# Minibinder mutations against the molybdopterin synthase catalytic subunit

The target was the molybdopterin synthase catalytic subunit from Botrimarina.

Target sequence: MSDSAISVQLVTGPIGPSRPLLACDAGAVLLFEGIVRPTENGEPLDALDYEAYEPLTTRELQRLANRTLTDFGLIAMRVEHSVGCVAAGQVSFRLIVAAAHRAEAIGAIDRFINQMKQSIPLWKMPVYRLSND

Starting minibinder sequence: GKVIDVKVEVKSNLSEEEAKKLAKKIEKIVEKEVKKLAKEAGLKFEKPPSKERVAISPSGAIIVKGGHFAVFDDDDNLIIFVPVTLIVEKIKN

Predicted starting complex, target first:
């Protein structure tokens, strides 16, 4: 069984509590969370319903994570993104990076998020009120 | 690769059913153009399965999420991903 410096996961529903990224040589560990805001397009929002196209979405996220780890010389990365319904106030995205120094970690988070928004086939629909239909 | 969001916004008093029909027409136009561009560039075109999604906002706006399209190179690298969305906003005064 191989250990991997990179963990990429699509999670049904909101992402649960954060757990530590164990990286024994890290001098910096940074965490970013994307939280569903209670408004969308100026309208009150109950939830976002995320859709992915598997296996393409996971494959493209893994490729992006691999490039990010290599280009910034990171020690480890954990990428979690929700699919399905995530209510306002809940976490829909979590990125944890471990690096020797903070500059690599900050740069990696910023670039990963920008590239994910531009290149990952993952989309969302607003849920303006939760329905029992 | 890149995500190219095709978002069409219309101010009209279309019904939900009329908005769905318009979204399908827009989807077909986008499909034709993406397929043409892929062919001209020697790339592979794919139309992943999708279900139509509709949301209606508190102000009565209708959001229709249509199909989406993917283009790959010969090594199965994603070149572009093209989701299509129609947003119909009610005419206000």
């Amino acid at each position: 069984m191989s250990d991997s410096a990179i963990s990429v996961q699509l999670v049904t529903g909101p992402i649960g509590p954060s757990r530590p990224l164990l990286a024994c040589d890290a001098g910096a560990v940074l965490l970013f969370e994307g939280i569903v805001r209670p408004t969308e397009n100026g309208e009150p929002l109950d939830a976002l319903d995320y859709e992915a196209y598997e296996p393409l979405t996971t494959r493209e996220l893994q490729r992006l994570a691999n490039r990010t780890l290599t280009d910034f010389g990171l020690i480890a990365m954990r990428v979690e993104h929700s699919v399905g319904c995530v209510a306002a106030g809940q976490v829909s995205f979590r990125l944890i990076v471990a690096a020797a120094h903070r500059a690599e970690a900050i740069g990696a988070i910023d670039r990963f998020i920008n590239q994910m928004k531009q290149s990952i086939p993952l989309w969302k629909m607003p849920v303006y009120r939760l329905s029992n239909d | 690769g890149k995500v190219i969001d095709v978002k069409v916004e219309v101010k009209s008093n279309l019904s939900e059913e009329e908005a769905k029909k318009l979204a399908k027409k827009i989807e077909k136009i986008v499909e034709k153009e993406v397929k043409k561009l892929a062919k001209e560039a020697g790339l592979k075109f794919e139309k992943p399965p999708s279900k139509e999604r509709v949301a209606i906002s508190p102000s009565g706006a209708i959001i229709v999420k249509g199909g989406h399209f993917a283009v790959f190179d010969d090594d199965d690298n994603l070149i572009i991903f093209v989701p299509v969305t129609l947003i119909v906003e009610k005419i206000k005064n």

All structures and binding outcomes here are computed predictions, with no affinity measurements behind them.

## The target's W123–Y128 strand and its surroundings

The first candidate, A61M+K65Q, improved predicted binding and became the current lead. Binder A61 had made no steady contact, whereas the longer methionine reached the target's N41 and Y128. On the same binder strand, K65 had rested against target W123 and M125; glutamine kept M125 and hydrogen-bonded to the backbone of target K124. Binder R53 also gained a bond to the target's D49 backbone, and binder A55 settled against target M125 and P126. Either mutation could have supplied the benefit.

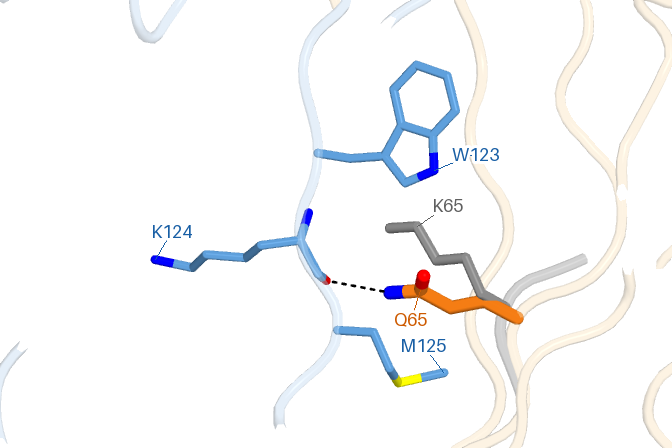
K65Q beside target W123, K124 and M125, with the old side chain in gray, the new one in orange and target residues in blue. Here and below, any dashes link polar atoms that lie close in one sampled model; some don't hold up in repeat predictions, and the text doesn't count them.

With E46M+P58V+F81V, computed binding went down. Methionine at binder position 46 still touched target Y53 but lost glutamate's hydrogen bond to it. Binder P58 had lain against target E43 and Y128, while valine only grazed E43. Shrinking binder F81 preserved contact with target P121 and W123 but gave up Y53, and binder Q65 lost its backbone bond. The cost could not be assigned to one mutation.

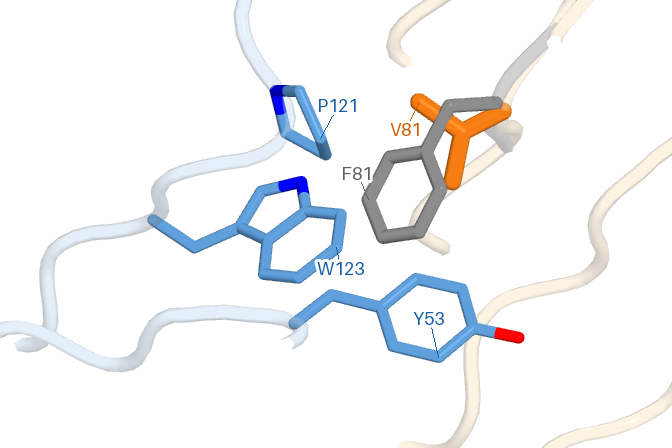
F81V near target Y53, P121 and W123.

A41K+S57A left predicted binding about the same. Binder position 41, in a helix, made no steady target contact as either residue. Alanine at binder position 57 lost serine's hydrogen bond to target E43 but stayed against E43 and Y128.

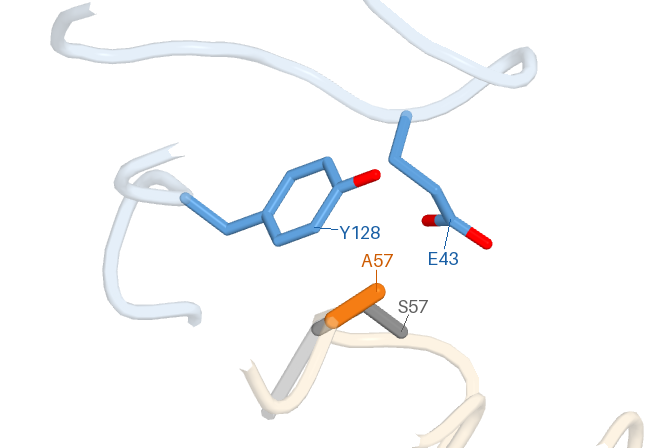
S57A, from A41K+S57A, beside target E43 and Y128.

S57A alone also made no appreciable difference to computed binding, and the current lead was kept. Again the bond to target E43 disappeared while contact with E43 and Y128 survived. The hydroxyl therefore seemed dispensable, perhaps because an exposed hydrogen bond gains little over bonding to water.

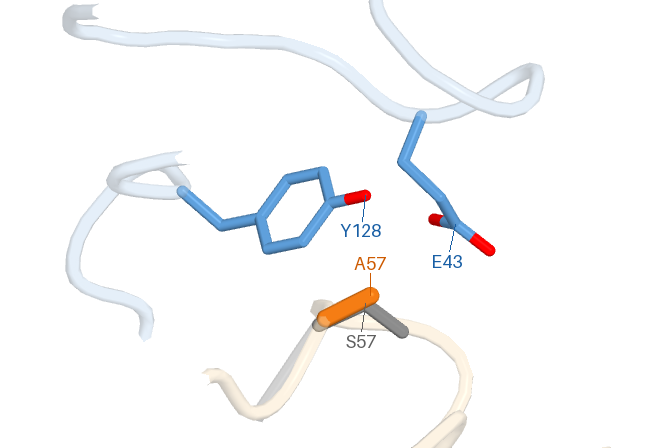
The single mutation S57A with target E43 and Y128.

For G1A+E46R+F72L, predicted binding was essentially unchanged. The binder's first residue made only glancing contacts before and after. Arginine at binder position 46 replaced the hydrogen bond to target Y53 with a faint touch, and leucine at 72 only brushed target L56, where phenylalanine had sat firmly. Both contacts could apparently be loosened, at least in this combination.

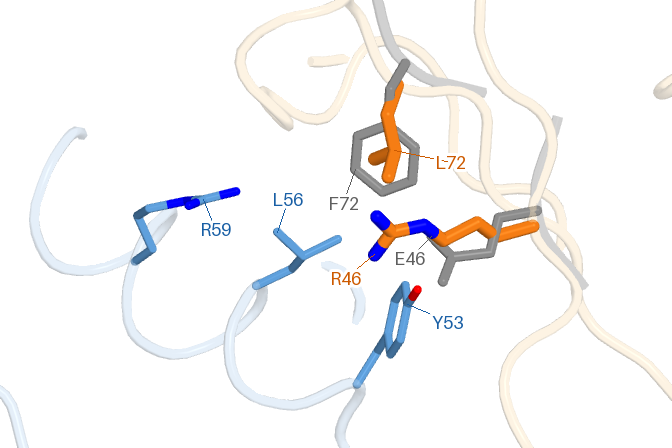
F72L and E46R near target Y53, L56 and R59.

K51E+P58G+S59D was expected to hurt binding badly. Binder position 51 stayed clear of the target, but the binder loop facing E43 changed substantially. Glycine at 58 lost most of proline's contact with target E43 and Y128, and aspartate at 59 put a negative charge beside E43, where serine had donated a hydrogen bond. Binder S57 lost its bond to E43 too. Charge repulsion and a more flexible loop were plausible causes, though they were not tested separately.

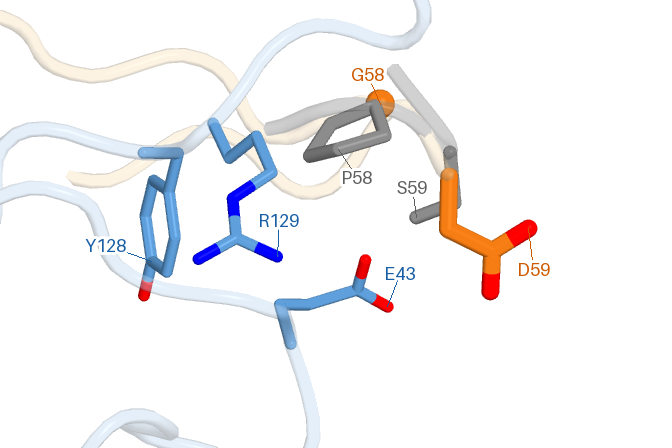
P58G and S59D near target E43, Y128 and R129.

## The target's L56 helix and the binder's periphery

L78F raised computed binding, and this candidate became the current lead. In a binder loop, leucine had contacted target L56 and P121; phenylalanine lay against L56 and E60 on the target helix. The broader ring probably covered this surface better, including the nonpolar stem of the glutamate. The gain came even though binder N77 lost its hydrogen bond to target R63 and binder I63 lost contact with target Y128.

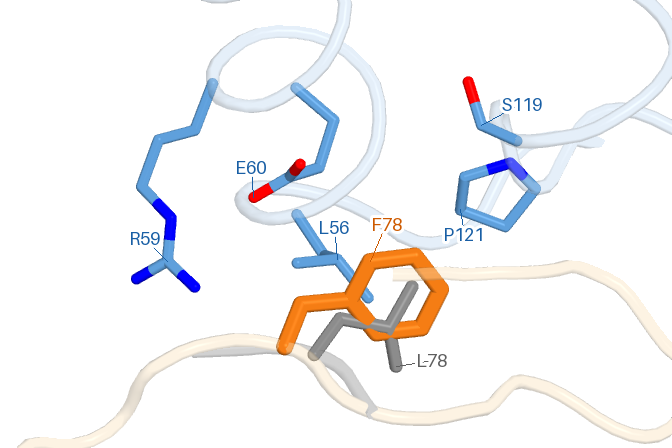
L78F among target L56, R59, E60, S119 and P121.

Predicted binding was reduced by L37F+F78L. Binder position 37, in a helix, had no steady target contact with either side chain. Restoring leucine at 78 traded target E60 for P121, and binder V3 slipped away from target I120. The decline agreed with the preference for phenylalanine shown by L78F alone, although an effect of L37F on the binder's fold could not be excluded.

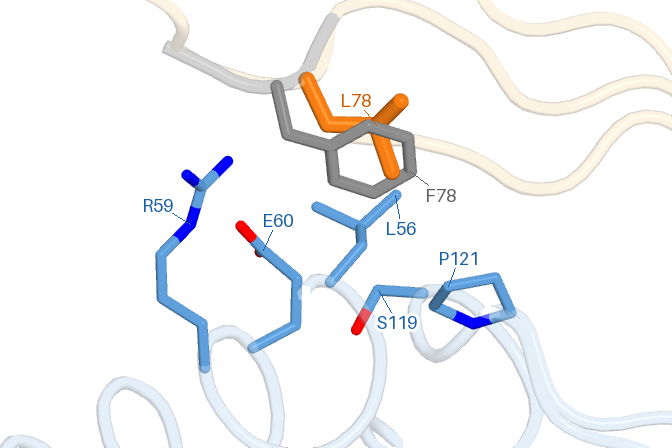
F78L, from L37F+F78L, with target L56, E60 and P121.

E89Y had little effect on computed binding, so it was not carried forward. Neither glutamate nor tyrosine at this binder strand position made steady contact with the target, leaving the new ring with no evident partner.

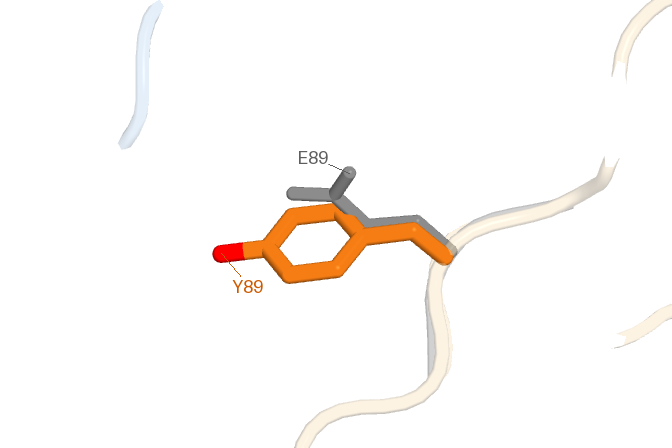
E89Y, with no target residue close enough to be drawn.

## The target's D49–E51 acidic patch and W123

Computed binding fell with R53M. From its strand, binder R53 had formed salt bridges with target D49 and E51, hydrogen-bonded to the D49 backbone and leaned on target M125. Methionine retained only the M125 contact, and binder Q65 also lost its bond to target K124. This single mutation suggested that the acidic patch needed arginine's charged, hydrogen-bonding tip as well as its long stem.

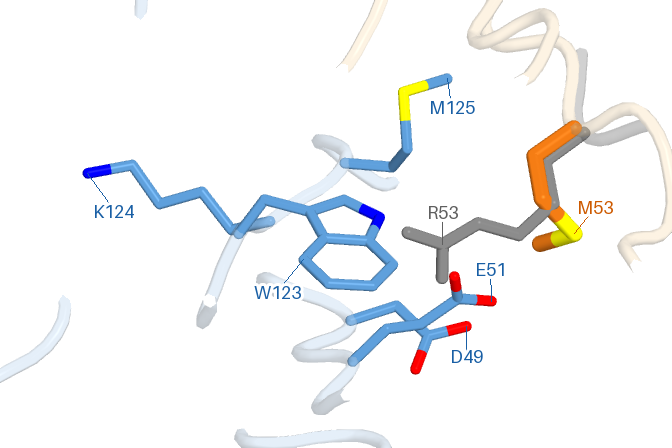
R53M near target D49, E51 and M125.

Q65W was expected to hurt binding. Tryptophan added contact with target W123 and kept M125, but gave up glutamine's hydrogen bond to the target's K124 backbone. Binder R53 also lost its bond to the target's D49 backbone and some contact with E51. The bulky ring seemed to cost more in this polar network than it earned in nonpolar contact.

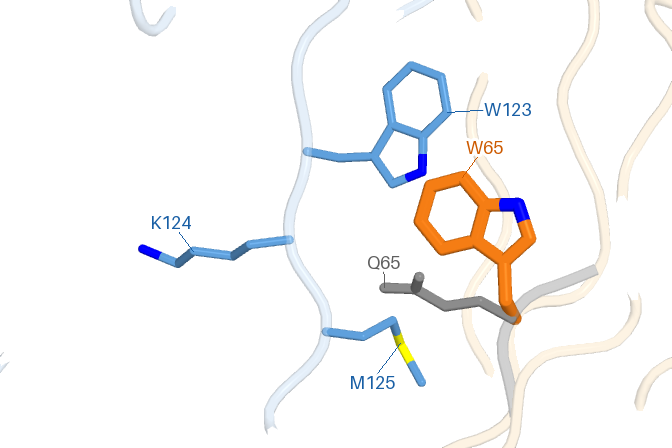
Q65W beside target W123, K124 and M125.

Under I56E+H68R+F78L, predicted binding was reduced. Binder position 56 remained at the fringe of target Y128. Arginine at binder position 68 kept histidine's contact with target W123 and added a salt bridge to target E51, while leucine at 78 held only target L56. The new salt bridge did not rescue the combination, and the loss of the ring at 78 may have contributed to the decline.

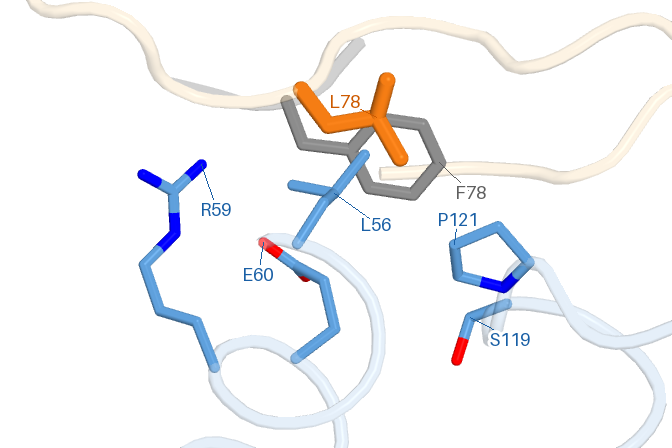
F78L, from I56E+H68R+F78L, near target L56, E60 and P121.

S57A+F78L+P83I produced no clear change in predicted binding, and the current lead stayed in place. Binder A57 again lacked the bond to target E43, leucine at 78 touched target L56, E60 and P121, and binder Q65 lost its bond to target K124. Isoleucine at binder position 83 reached target W123, where proline had made no steady contact. Since leucine at 78 had been less favorable on its own, P83I may have offset that cost.

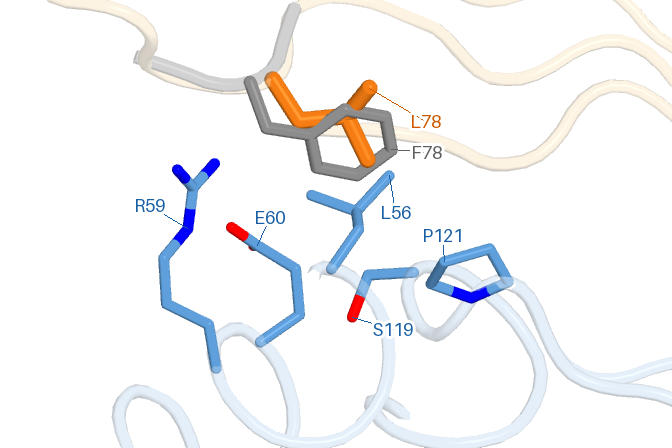
F78L, from S57A+F78L+P83I, among target L56, E60 and P121.

## The target's Q118–Y128 stretch and flanking contacts

Computed binding dropped sharply with K2R+V3A+M61Y. Binder position 2 only skimmed target Q118 and S119 as either residue. Alanine at 3 preserved the backbone-to-backbone hydrogen bond with target Q118 but lost valine's side-chain contacts with Q118, S119 and I120. Tyrosine at binder position 61 kept target N41 and lost Y128. Nonpolar contact thus thinned at separate sites, and either loss could have mattered.

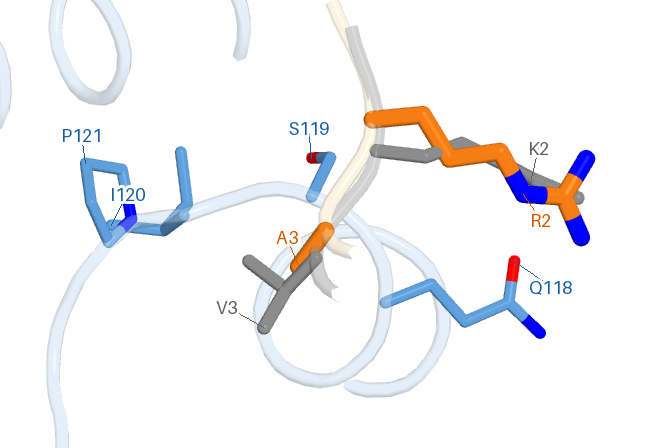
V3A and K2R near target Q118, S119, I120 and P121.

S57A+G66A+P83I improved predicted binding, and all three mutations entered the current lead. Binder A57 stayed against target E43 and Y128 without serine's hydrogen bond, and binder I83 again reached target W123, this time with F78 retained. Binder V3 gained contact with target P121, and binder I63 regained target Y128. Position 66 made no steady target contact, though alanine might have steadied the binder strand. Because S57A alone had been neutral, P83I or G66A seemed the likelier source of the gain, but neither was isolated.

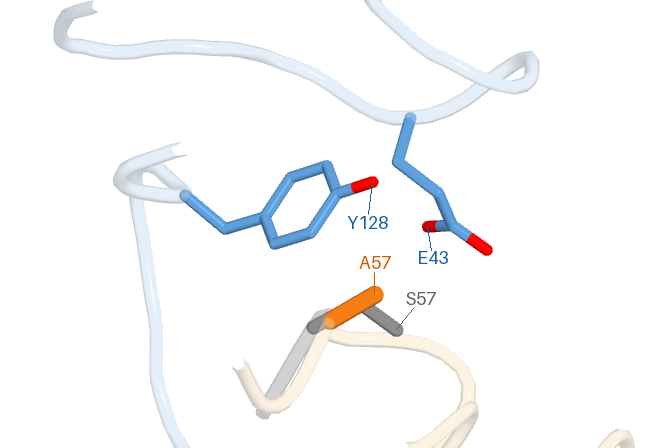
S57A, from S57A+G66A+P83I, beside target E43 and Y128.

A large fall in computed binding followed V54E+F78L+I83Y. Binder position 54 remained marginal to target M125, and leucine at 78 touched target L56 and E60 as phenylalanine had. Tyrosine at 83 kept target W123 and added a hydrogen bond to the target's L122 backbone. Elsewhere, binder E46 lost its bond to target Y53, binder S59 its backbone bond to target E43, and binder I63 its contact with target M125. The contacts at the mutated sites did not explain the drop; the scattered losses hinted at a shifted fit.

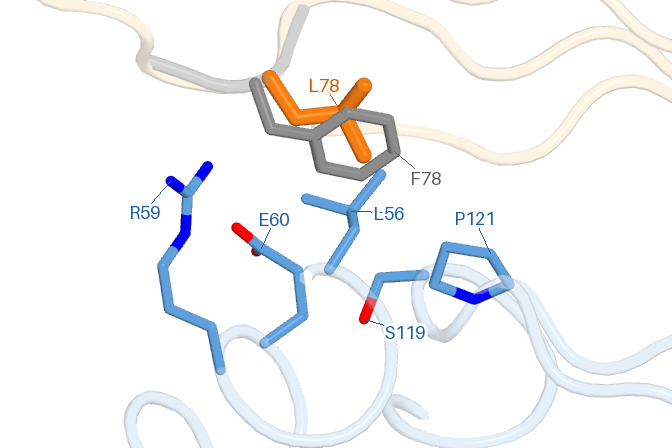
F78L, from V54E+F78L+I83Y, near target L56, E60 and P121.

V54T+P58E+S59P lowered predicted binding. Threonine at binder position 54 made the same faint contact with target M125 as valine. Glutamate at 58 gave up proline's close fit against target E43 and Y128. Proline at 59, with neither a hydroxyl nor a backbone NH, lost both kinds of hydrogen bond to E43, and binder M61 came away from target Y128. Disruption of this loop was the likeliest explanation.

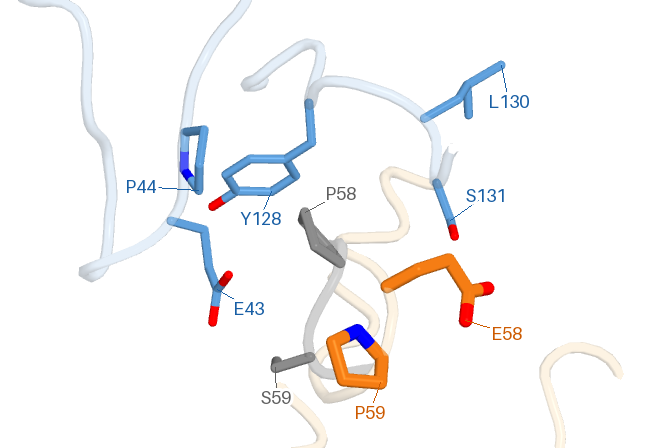
P58E and S59P near target E43, P44, Y128 and S131.

With A55L+I56F, predicted binding was greatly reduced. Binder A55 had nestled against target M125, P126 and Y128; leucine lost Y128 despite being larger. Phenylalanine at 56 made only peripheral contact with target Y128 and L130. Binder R53 and S59 lost backbone hydrogen bonds involving target D49 and E43 respectively, and binder M61 left target N41. Added bulk may have pushed the binder strand out of place, though either mutation could have been responsible.

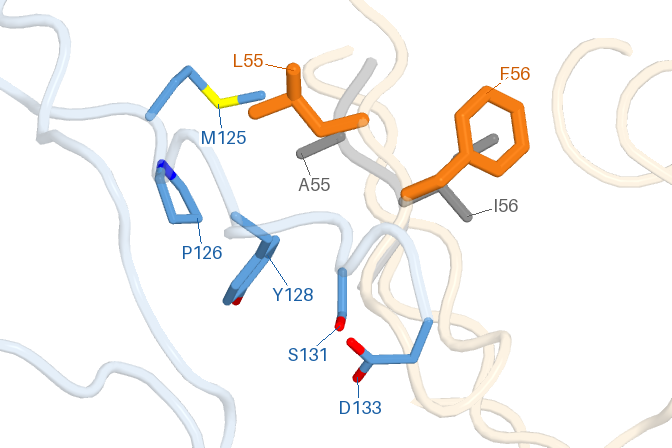
A55L and I56F near target M125, P126 and Y128.

Computed binding went down with E46Y+F72I. Binder E46 had hydrogen-bonded to target Y53 and binder F72 had rested on target L56, but neither replacement made steady target contact. Weakening these contacts had been tolerated in G1A+E46R+F72L, so losing them altogether may have been the difference.

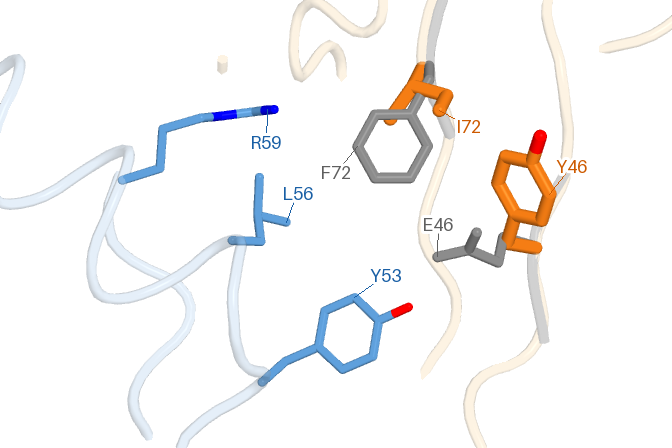
E46Y and F72I near target Y53, L56 and R59.

## The interface as a whole

The best design combined A61M+K65Q, L78F and S57A+G66A+P83I. Its predicted binding was far better than that of the starting design, and its interface was modelled with confidence.

Final minibinder sequence: GKVIDVKVEVKSNLSEEEAKKLAKKIEKIVEKEVKKLAKEAGLKFEKPPSKERVAIAPSGMIIVQAGHFAVFDDDDNFIIFVIVTLIVEKIKN

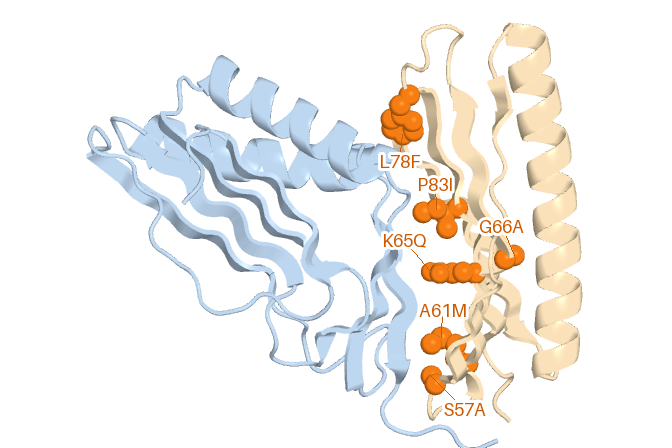
The whole final complex, with the target in pale blue, the binder in pale orange and side chains that differ from the start as orange spheres.

The predictions favored close nonpolar contact along the target's P121–Y128 stretch. Small binder residues, alanine at 55 and alanine or serine at 57, sat alongside M61 and I63 around target Y128, while binder H68, F81 and I83 covered target W123. On either flank, the favored residues were phenylalanine at binder position 78 against the target's L56 helix and valine at 3 against target Q118–P121. Evidence was most direct for F78, since most of the other positions changed only in combinations or not at all.

For polar contacts, the predictions favored arginine at binder position 53 facing target D49 and E51, glutamine at 65 facing the target's K124 backbone, and the binder's P58–S59 loop holding target E43. They disfavored removing the charge at 53 or placing tryptophan at 65. With less certainty about individual causes, they also argued against acidic residues beside target E43, extra bulk at binder positions 55 and 56, a smaller side chain at 3, and losing contact with both target Y53 and L56 through binder positions 46 and 72.